Side-chain swaps in a nanobody designed against PCu(A)C

The target is the copper chaperone PCu(A)C from Nevskia, and the sequence used may represent just one domain of the protein.

Target sequence: MPSRLTAACLAFATLLPFAASAHDYTTGKMKVLHPWTDPTPAGTASAPLRLRIVEIQADDRLLAAETPVAARIEVIPAAGDAEPGIALINGQDLKLGDEDARGGARLRLHGINTQLFFGREYPLNLHFAKAGMVEAGLIISDPE

The binder is a 112-residue nanobody (VHH), numbered sequentially along its chain rather than by an antibody convention.

Starting sequence: EVQLVESGGGLVQAGGSLRLSCVASGITLKNNILAWYRQPPGNERDWVATIVGSFTYYADSVKGRFTVSRDNAKNTLYLQMNSLEPEDTATYYCWDQRYNIWGQGTLVTVSS

Computed backbone of the complex, before any changes:
């Protein structure tokens, strides 16, 4: 019997995320450190998303982020910044946290759809205008 | 049934032009962050261009030669490629950030 088992090519072997040491995610142009948020009880709608980006070697912009545990991630630009997203400046580290960040720039999870337990890790994708998509992890941790 | 379908690739001589299209079905592209990537033969997928609202961003290697645009009425993302060079040879993919979906790709071959 002729069968065309075009079996193919599932050459899409699952792309393994790079396991950077200590939740560090390196591109050729930057290093994303330790994306994290607070543990949340069930029913929590919103939480901050915190991270640092260091070793920035070219200007860029963080335009979007997504994770399966939230309906969306809001990318809040610095006050007075007319462009979308959050600027990355060559040679200048970026720390995103609560409202005290550079010019108020910050990230927020909205529509959290599961309880976020301490110590869990979920997928987090970051999209930069120039560096492209960075596959990272969102860790659930207490503030330090 | 969410789908992105690229078209417009083909063989072109260096210095020539092509316009790629990415038609969405099952979703609307309006208000989404949209991008073009390309994968040269034997290499990793590289970012080419991004459109967010009225803002456009380009890789240095294509700046001034490529233009990304969106037609909301046709639910279509475009990449106008001018002054093509052999190093532009790649499979070109569109990406919708909101739904994290990719098209199947369209091959562009630039001959000298």
């Amino acid at each position: 019997m002729p069968s065309r088992l075009t079996a193919a090519c599932l050459a899409f072997a699952t792309l393994l995320p790079f396991a950077a040491s200590a939740h560090d995610y390196t591109t050729g142009k930057m290093k994303v450190l330790h994306p994290w948020t607070d543990p949340t009880p069930a029913g929590t709608a919103s939480a901050p998303l915190r991270l640092r980006i260091v070793e920035i070697q070219a200007d860029d912009r963080l335009l979007a982020a997504e994770t399966p545990v939230a309906a969306r991630i809001e990318v809040i630009p610095a006050a007075g910044d007319a462009e979308p997203g959050i600027a990355l400046i060559n040679g200048q580290d970026l720390k995103l946290g609560d409202e005290d960040a550079r010019g108020g720039a910050r990230l927020r999870l909205h529509g959290i759809n599961t309880q976020l337990f301490f110590g869990r890790e979920y997928p987090l994708n970051l999209h930069f205008a120039k560096a492209g998509m960075v596959e990272a992890g969102l860790i659930i941790s207490d503030p330090e | 049934e969410v789908q992105l379908v690229e078209s417009g690739g083909g063989l072109v001589q260096a210095g020539g032009s092509l316009r790629l299209s990415c038609v969405a079905s099952g979703i609307t592209l309006k208000n989404n962050i949209l991008a073009w990537y390309r994968q040269p033969p034997g290499n990793e997928r590289d970012w080419v261009a991004t459109i967010v609202g009225s803002f456009t961003y380009y890789a240095d290697s294509v700046k001034g030669r490529f233009t990304v645009s969106r037609d909301n009425a046709k639910n279509t993302l475009y990449l106008q490629m001018n002054s093509l060079e052999p190093e532009d040879t790649a499979t070109y993919y569109c990406w919708d950030q909101r739904y994290n979906i990719w098209g199947q790709g369209t091959l562009v071959t630039v001959s000298s």

The target site comprises strand residues R61, L63, A64, H127, M133 and E135, together with loop residues A82 to P84 and A129 to G132. All structures and outcomes here are computed predictions, with no laboratory measurement behind them. Each trial makes swaps in the template, the best design up to that point. The first template is the starting nanobody, which has no reliably modelled position on the target.

Trial 1. V52P with F55L, both in CDR2, is predicted to be damaging. Proline restricts the backbone and removes an amide hydrogen, while leucine replaces a flat aromatic ring with a branched chain. Neither design docks convincingly, so contacts cannot explain the result.

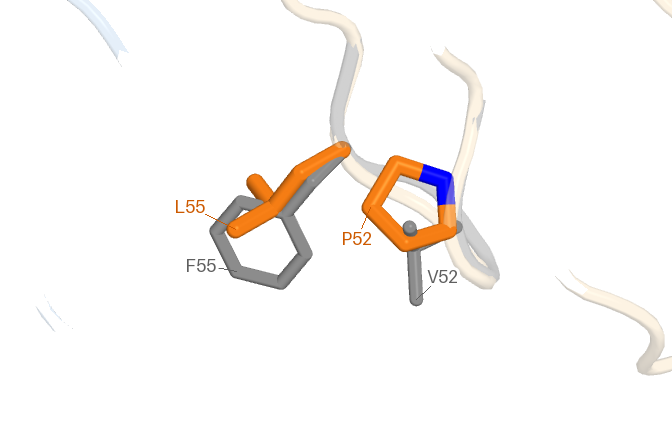
V52P and F55L, with the old binder overlaid on the new pose and no target residue near enough to draw; close-ups show old side chains gray, new ones orange and target residues blue. The close-ups each come from a single predicted structure, whose polar contacts are dashed; the text follows the consensus of the predictions, so the two can differ.

Trial 2. With I33L in CDR1 and Y57F in CDR2, the nanobody is predicted to bind worse. Both swaps are conservative, one moving a branch point and the other removing a hydroxyl. The pose remains uncertain, and the template stays.

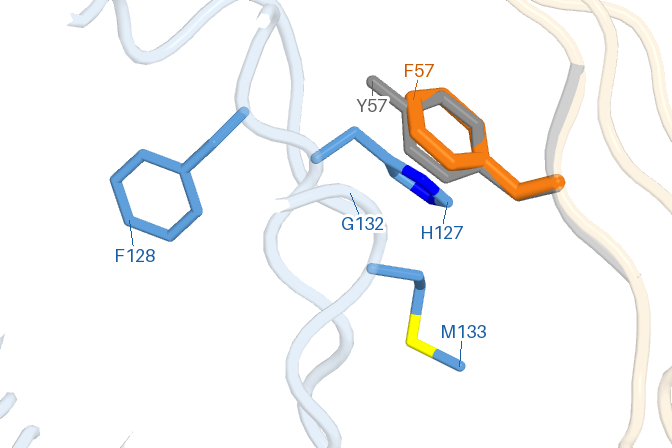
Y57F with target H127, F128, G132 and M133, the old binder overlaid on the new pose.

Trial 3. Y57G, paired with Q97H in CDR3, is predicted to be damaging. Glycine removes the whole side chain and frees the backbone, and histidine exchanges a flexible amide for a ring. No dependable interface emerges to show which matters.

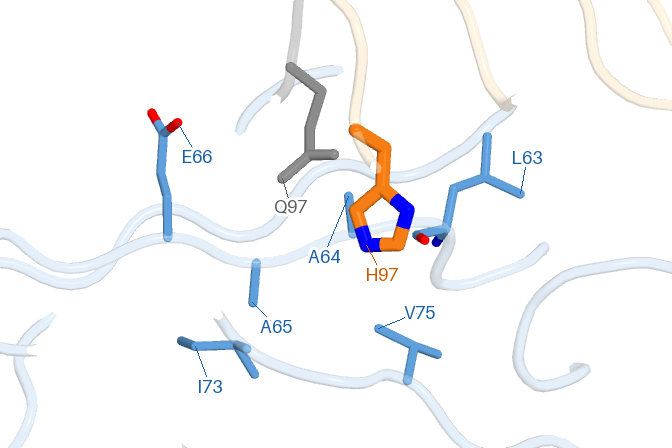
Q97H with target L63, A64, A65, E66, I73 and V75.

Trial 4. Combining Y57R with the CDR3 swap N100A gives a design predicted to bind worse. A positive charge replaces an aromatic ring, and a small amide shrinks to a methyl group. Neither position has trustworthy contacts before or after.

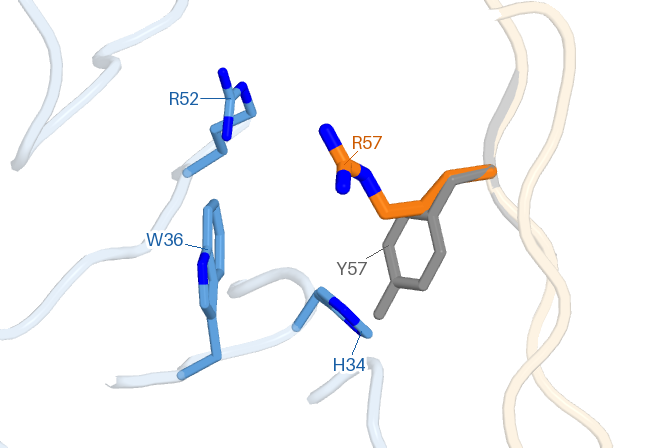
Y57R with target H34, W36 and R52, the old binder overlaid on the new pose.

Trial 5. Y57F on its own is predicted to be damaging. Removing this hydroxyl is therefore unfavorable in the starting sequence, although the unsettled pose offers no structural reason.

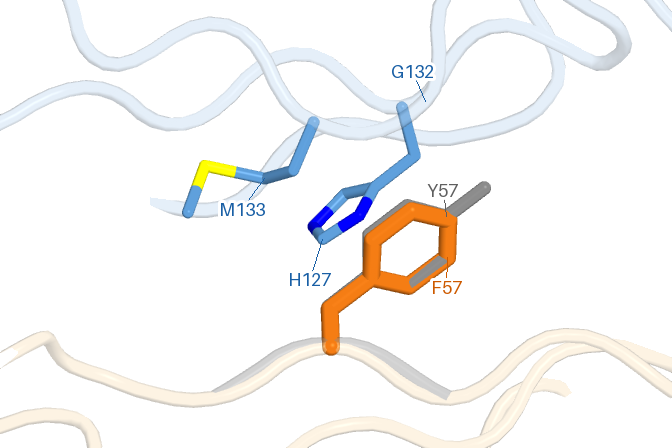
Y57F with target H127, G132 and M133, the old binder overlaid on the new pose.

Trial 6. The CDR3 pair Q97R and N100Q is predicted to bind worse than the template. Both side chains lengthen and one gains a positive charge, but the extra reach yields no credible placement on the target.

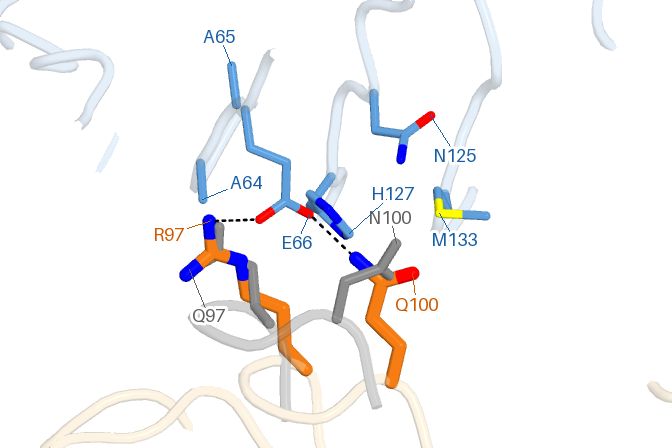
Q97R and N100Q with target A64, A65, E66, N125, H127 and M133.

Trial 7. R98N, in CDR3, is predicted to be damaging. A long cationic side chain becomes a short neutral one. With docking still unresolved, the loss cannot be traced to any particular interaction.

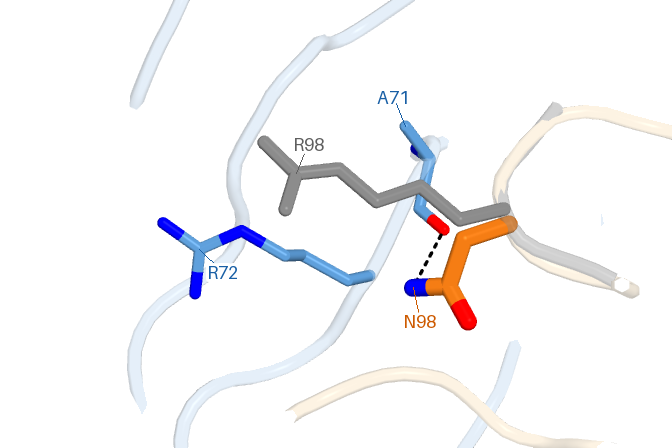
R98N with target A71 and R72, the old binder overlaid on the new pose.

Trial 8. When L34N in CDR1 accompanies F55Y, the design is predicted to bind worse. Both add polarity, and position 34 probably points into the nanobody's core, where an amide would be poorly accommodated. That is conjecture, as the swaps are not separated and the pose is unreliable.

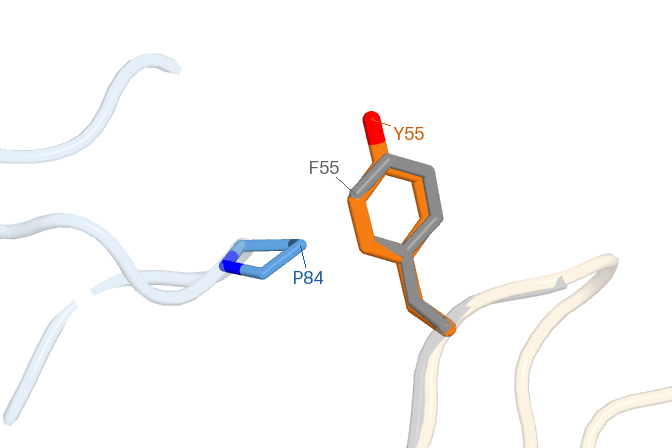
F55Y with target P84, the old binder overlaid on the new pose.

Trial 9. F55Y with Q97N is predicted to be damaging. The CDR2 ring gains a hydroxyl and the CDR3 amide moves closer to the backbone. No firm contacts account for the outcome.

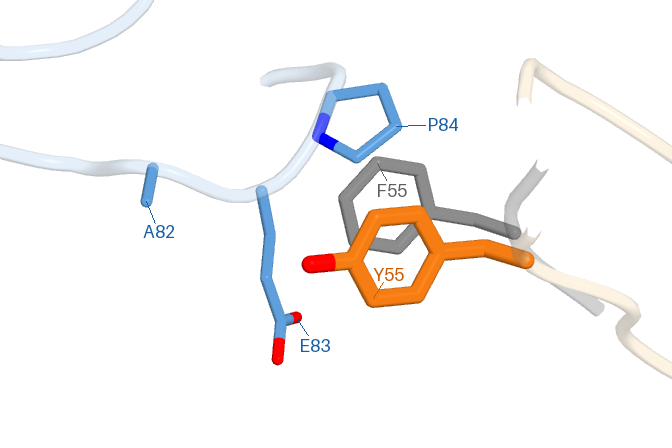
F55Y with target A82, E83 and P84.

Trial 10. A nanobody carrying F55R and the CDR3 swap W95P is predicted to bind worse. Two aromatic surfaces are lost, and proline might disturb the strand leading into CDR3. The interface is too uncertain to support a firmer explanation.

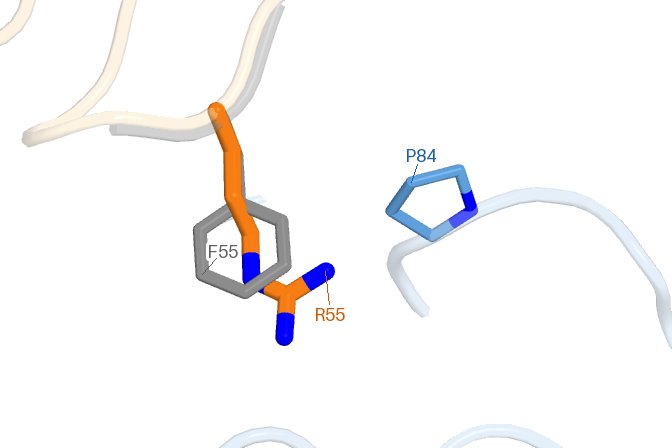
F55R with target P84, the old binder overlaid on the new pose.

Trial 11. T50S, in CDR2, is predicted to be damaging. Serine keeps the hydroxyl but lacks the methyl branch that suits threonine to a strand. Local structure could be responsible, though there is no settled pose to consult.

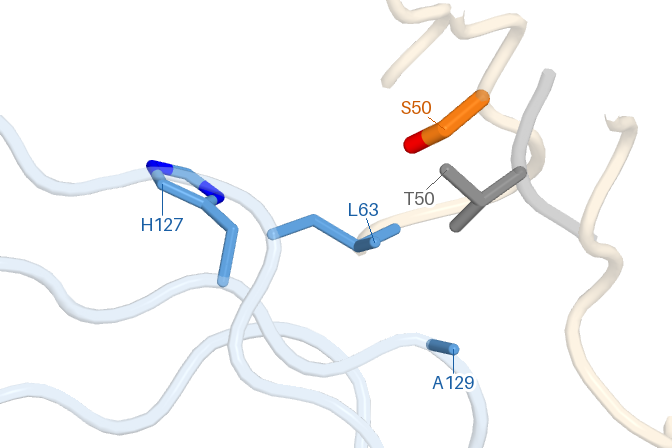
T50S with target L63, H127 and A129.

Trial 12. N100D leaves the nanobody predicted to bind worse. The side chain keeps its size but becomes negatively charged, with no reliable target partner in either form. The starting sequence remains the template.

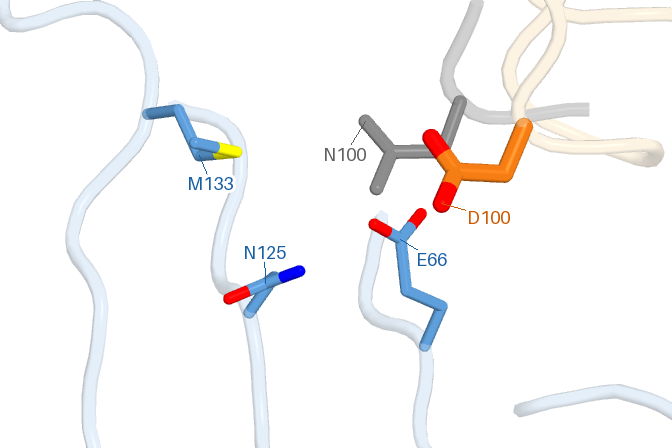
N100D with target E66, N125 and M133.

Trial 13. Y57F together with Q97S is predicted to be advantageous. Where there was no defined interface, binder F57 now rests against target R61 and A129, and binder S97 lies against target H127 and hydrogen-bonds to it. A phenyl ring suits alanine's methyl group and the hydrocarbon stretch of arginine, while the short serine may let CDR3 approach the histidine closely. Because Y57F alone was unfavorable in trial 5, the gain appears to need Q97S, but whether serine would suffice alone is untested. Both swaps enter the template.

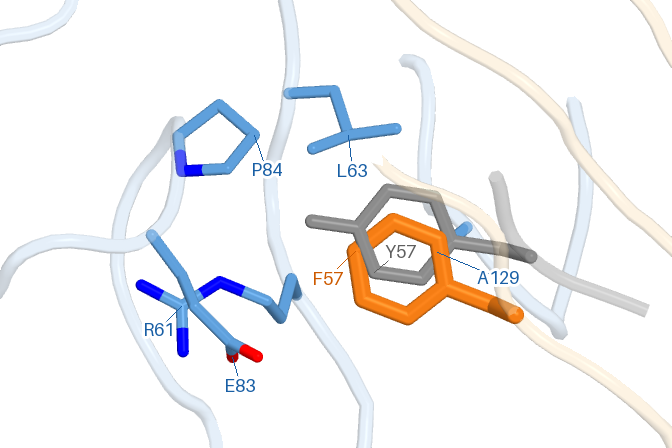
Y57F with target R61, L63, E83, P84 and A129.

Trial 14. With V52L, the design is predicted to bind much better. Valine already touches target L63, and the longer leucine keeps that contact while also reaching target P84. Binder F57 now meets L63 too, whereas binder F55 loses its contact with target E83. The likely benefit is a more completely filled nonpolar cluster around L63. L52 is carried forward.

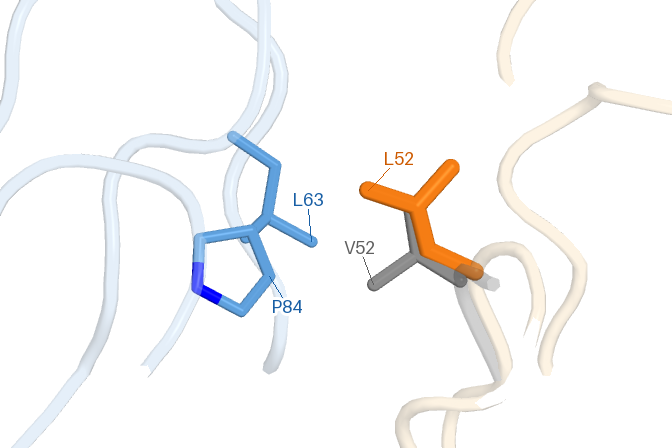
V52L with target L63 and P84.

Trial 15. W95Y with R98N is predicted to be strongly advantageous. Binder W95 lies against target G132 and M133; tyrosine keeps the G132 contact and trades packing on M133 for a hydrogen bond to its backbone. Position 98 stays peripheral, grazing target E66 as arginine and target H127 as asparagine. Elsewhere, binder I33 comes to rest on H127, and L52 no longer reaches P84. The new hydrogen bond is a plausible source of the gain, but the swaps cannot be credited separately. R98N was unfavorable alone in trial 7, though in a different template. Both swaps are kept.

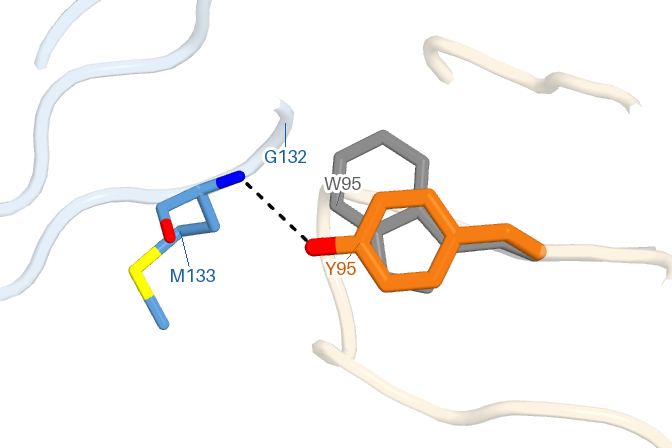
W95Y with target G132 and M133.

The best design overall is that of trial 15, carrying V52L, Y57F, W95Y, Q97S and R98N. Its interface is modelled with confidence, and it is predicted to bind far better than the starting nanobody.

Final sequence: EVQLVESGGGLVQAGGSLRLSCVASGITLKNNILAWYRQPPGNERDWVATILGSFTFYADSVKGRFTVSRDNAKNTLYLQMNSLEPEDTATYYCYDSNYNIWGQGTLVTVSS

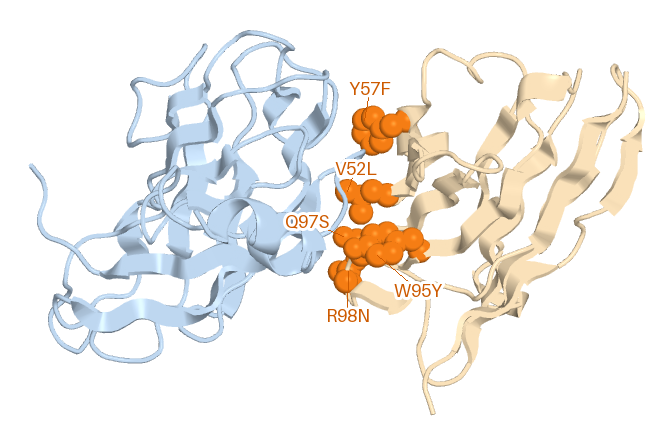
The final complex, with the target pale blue, the binder pale orange and side chains that differ from the start as orange spheres.

For this target, the predictions favor a nonpolar cluster bordered by hydrogen bonds. Binder I33, L52 and F57 gather around target L63, with leucine preferred to valine at 52. The F57 ring also spans target R61, P84 and A129, and binder F55 adds a further aromatic face against P84.

Target H127 is matched by a small polar residue at binder position 97, where serine hydrogen-bonds through both backbone and side chain. The target backbone from A129 to M133 is met by hydrogen-bond donors: binder T50 and framework W47 engage A129, framework Y37 engages K130, and Y95 engages M133. Binder N100 lies against M133 as well.

The predictions argue against serine at 50 and aspartate at 100, and give no support to proline at 52 or 95, glycine or arginine at 57, replacing F55, or histidine, arginine or asparagine at 97. These cautions are tentative, since all come from uncertain poses and most from paired swaps. Context also matters: Y57F and R98N are each unfavorable alone in the starting sequence, yet both belong to the design with the best predicted binding.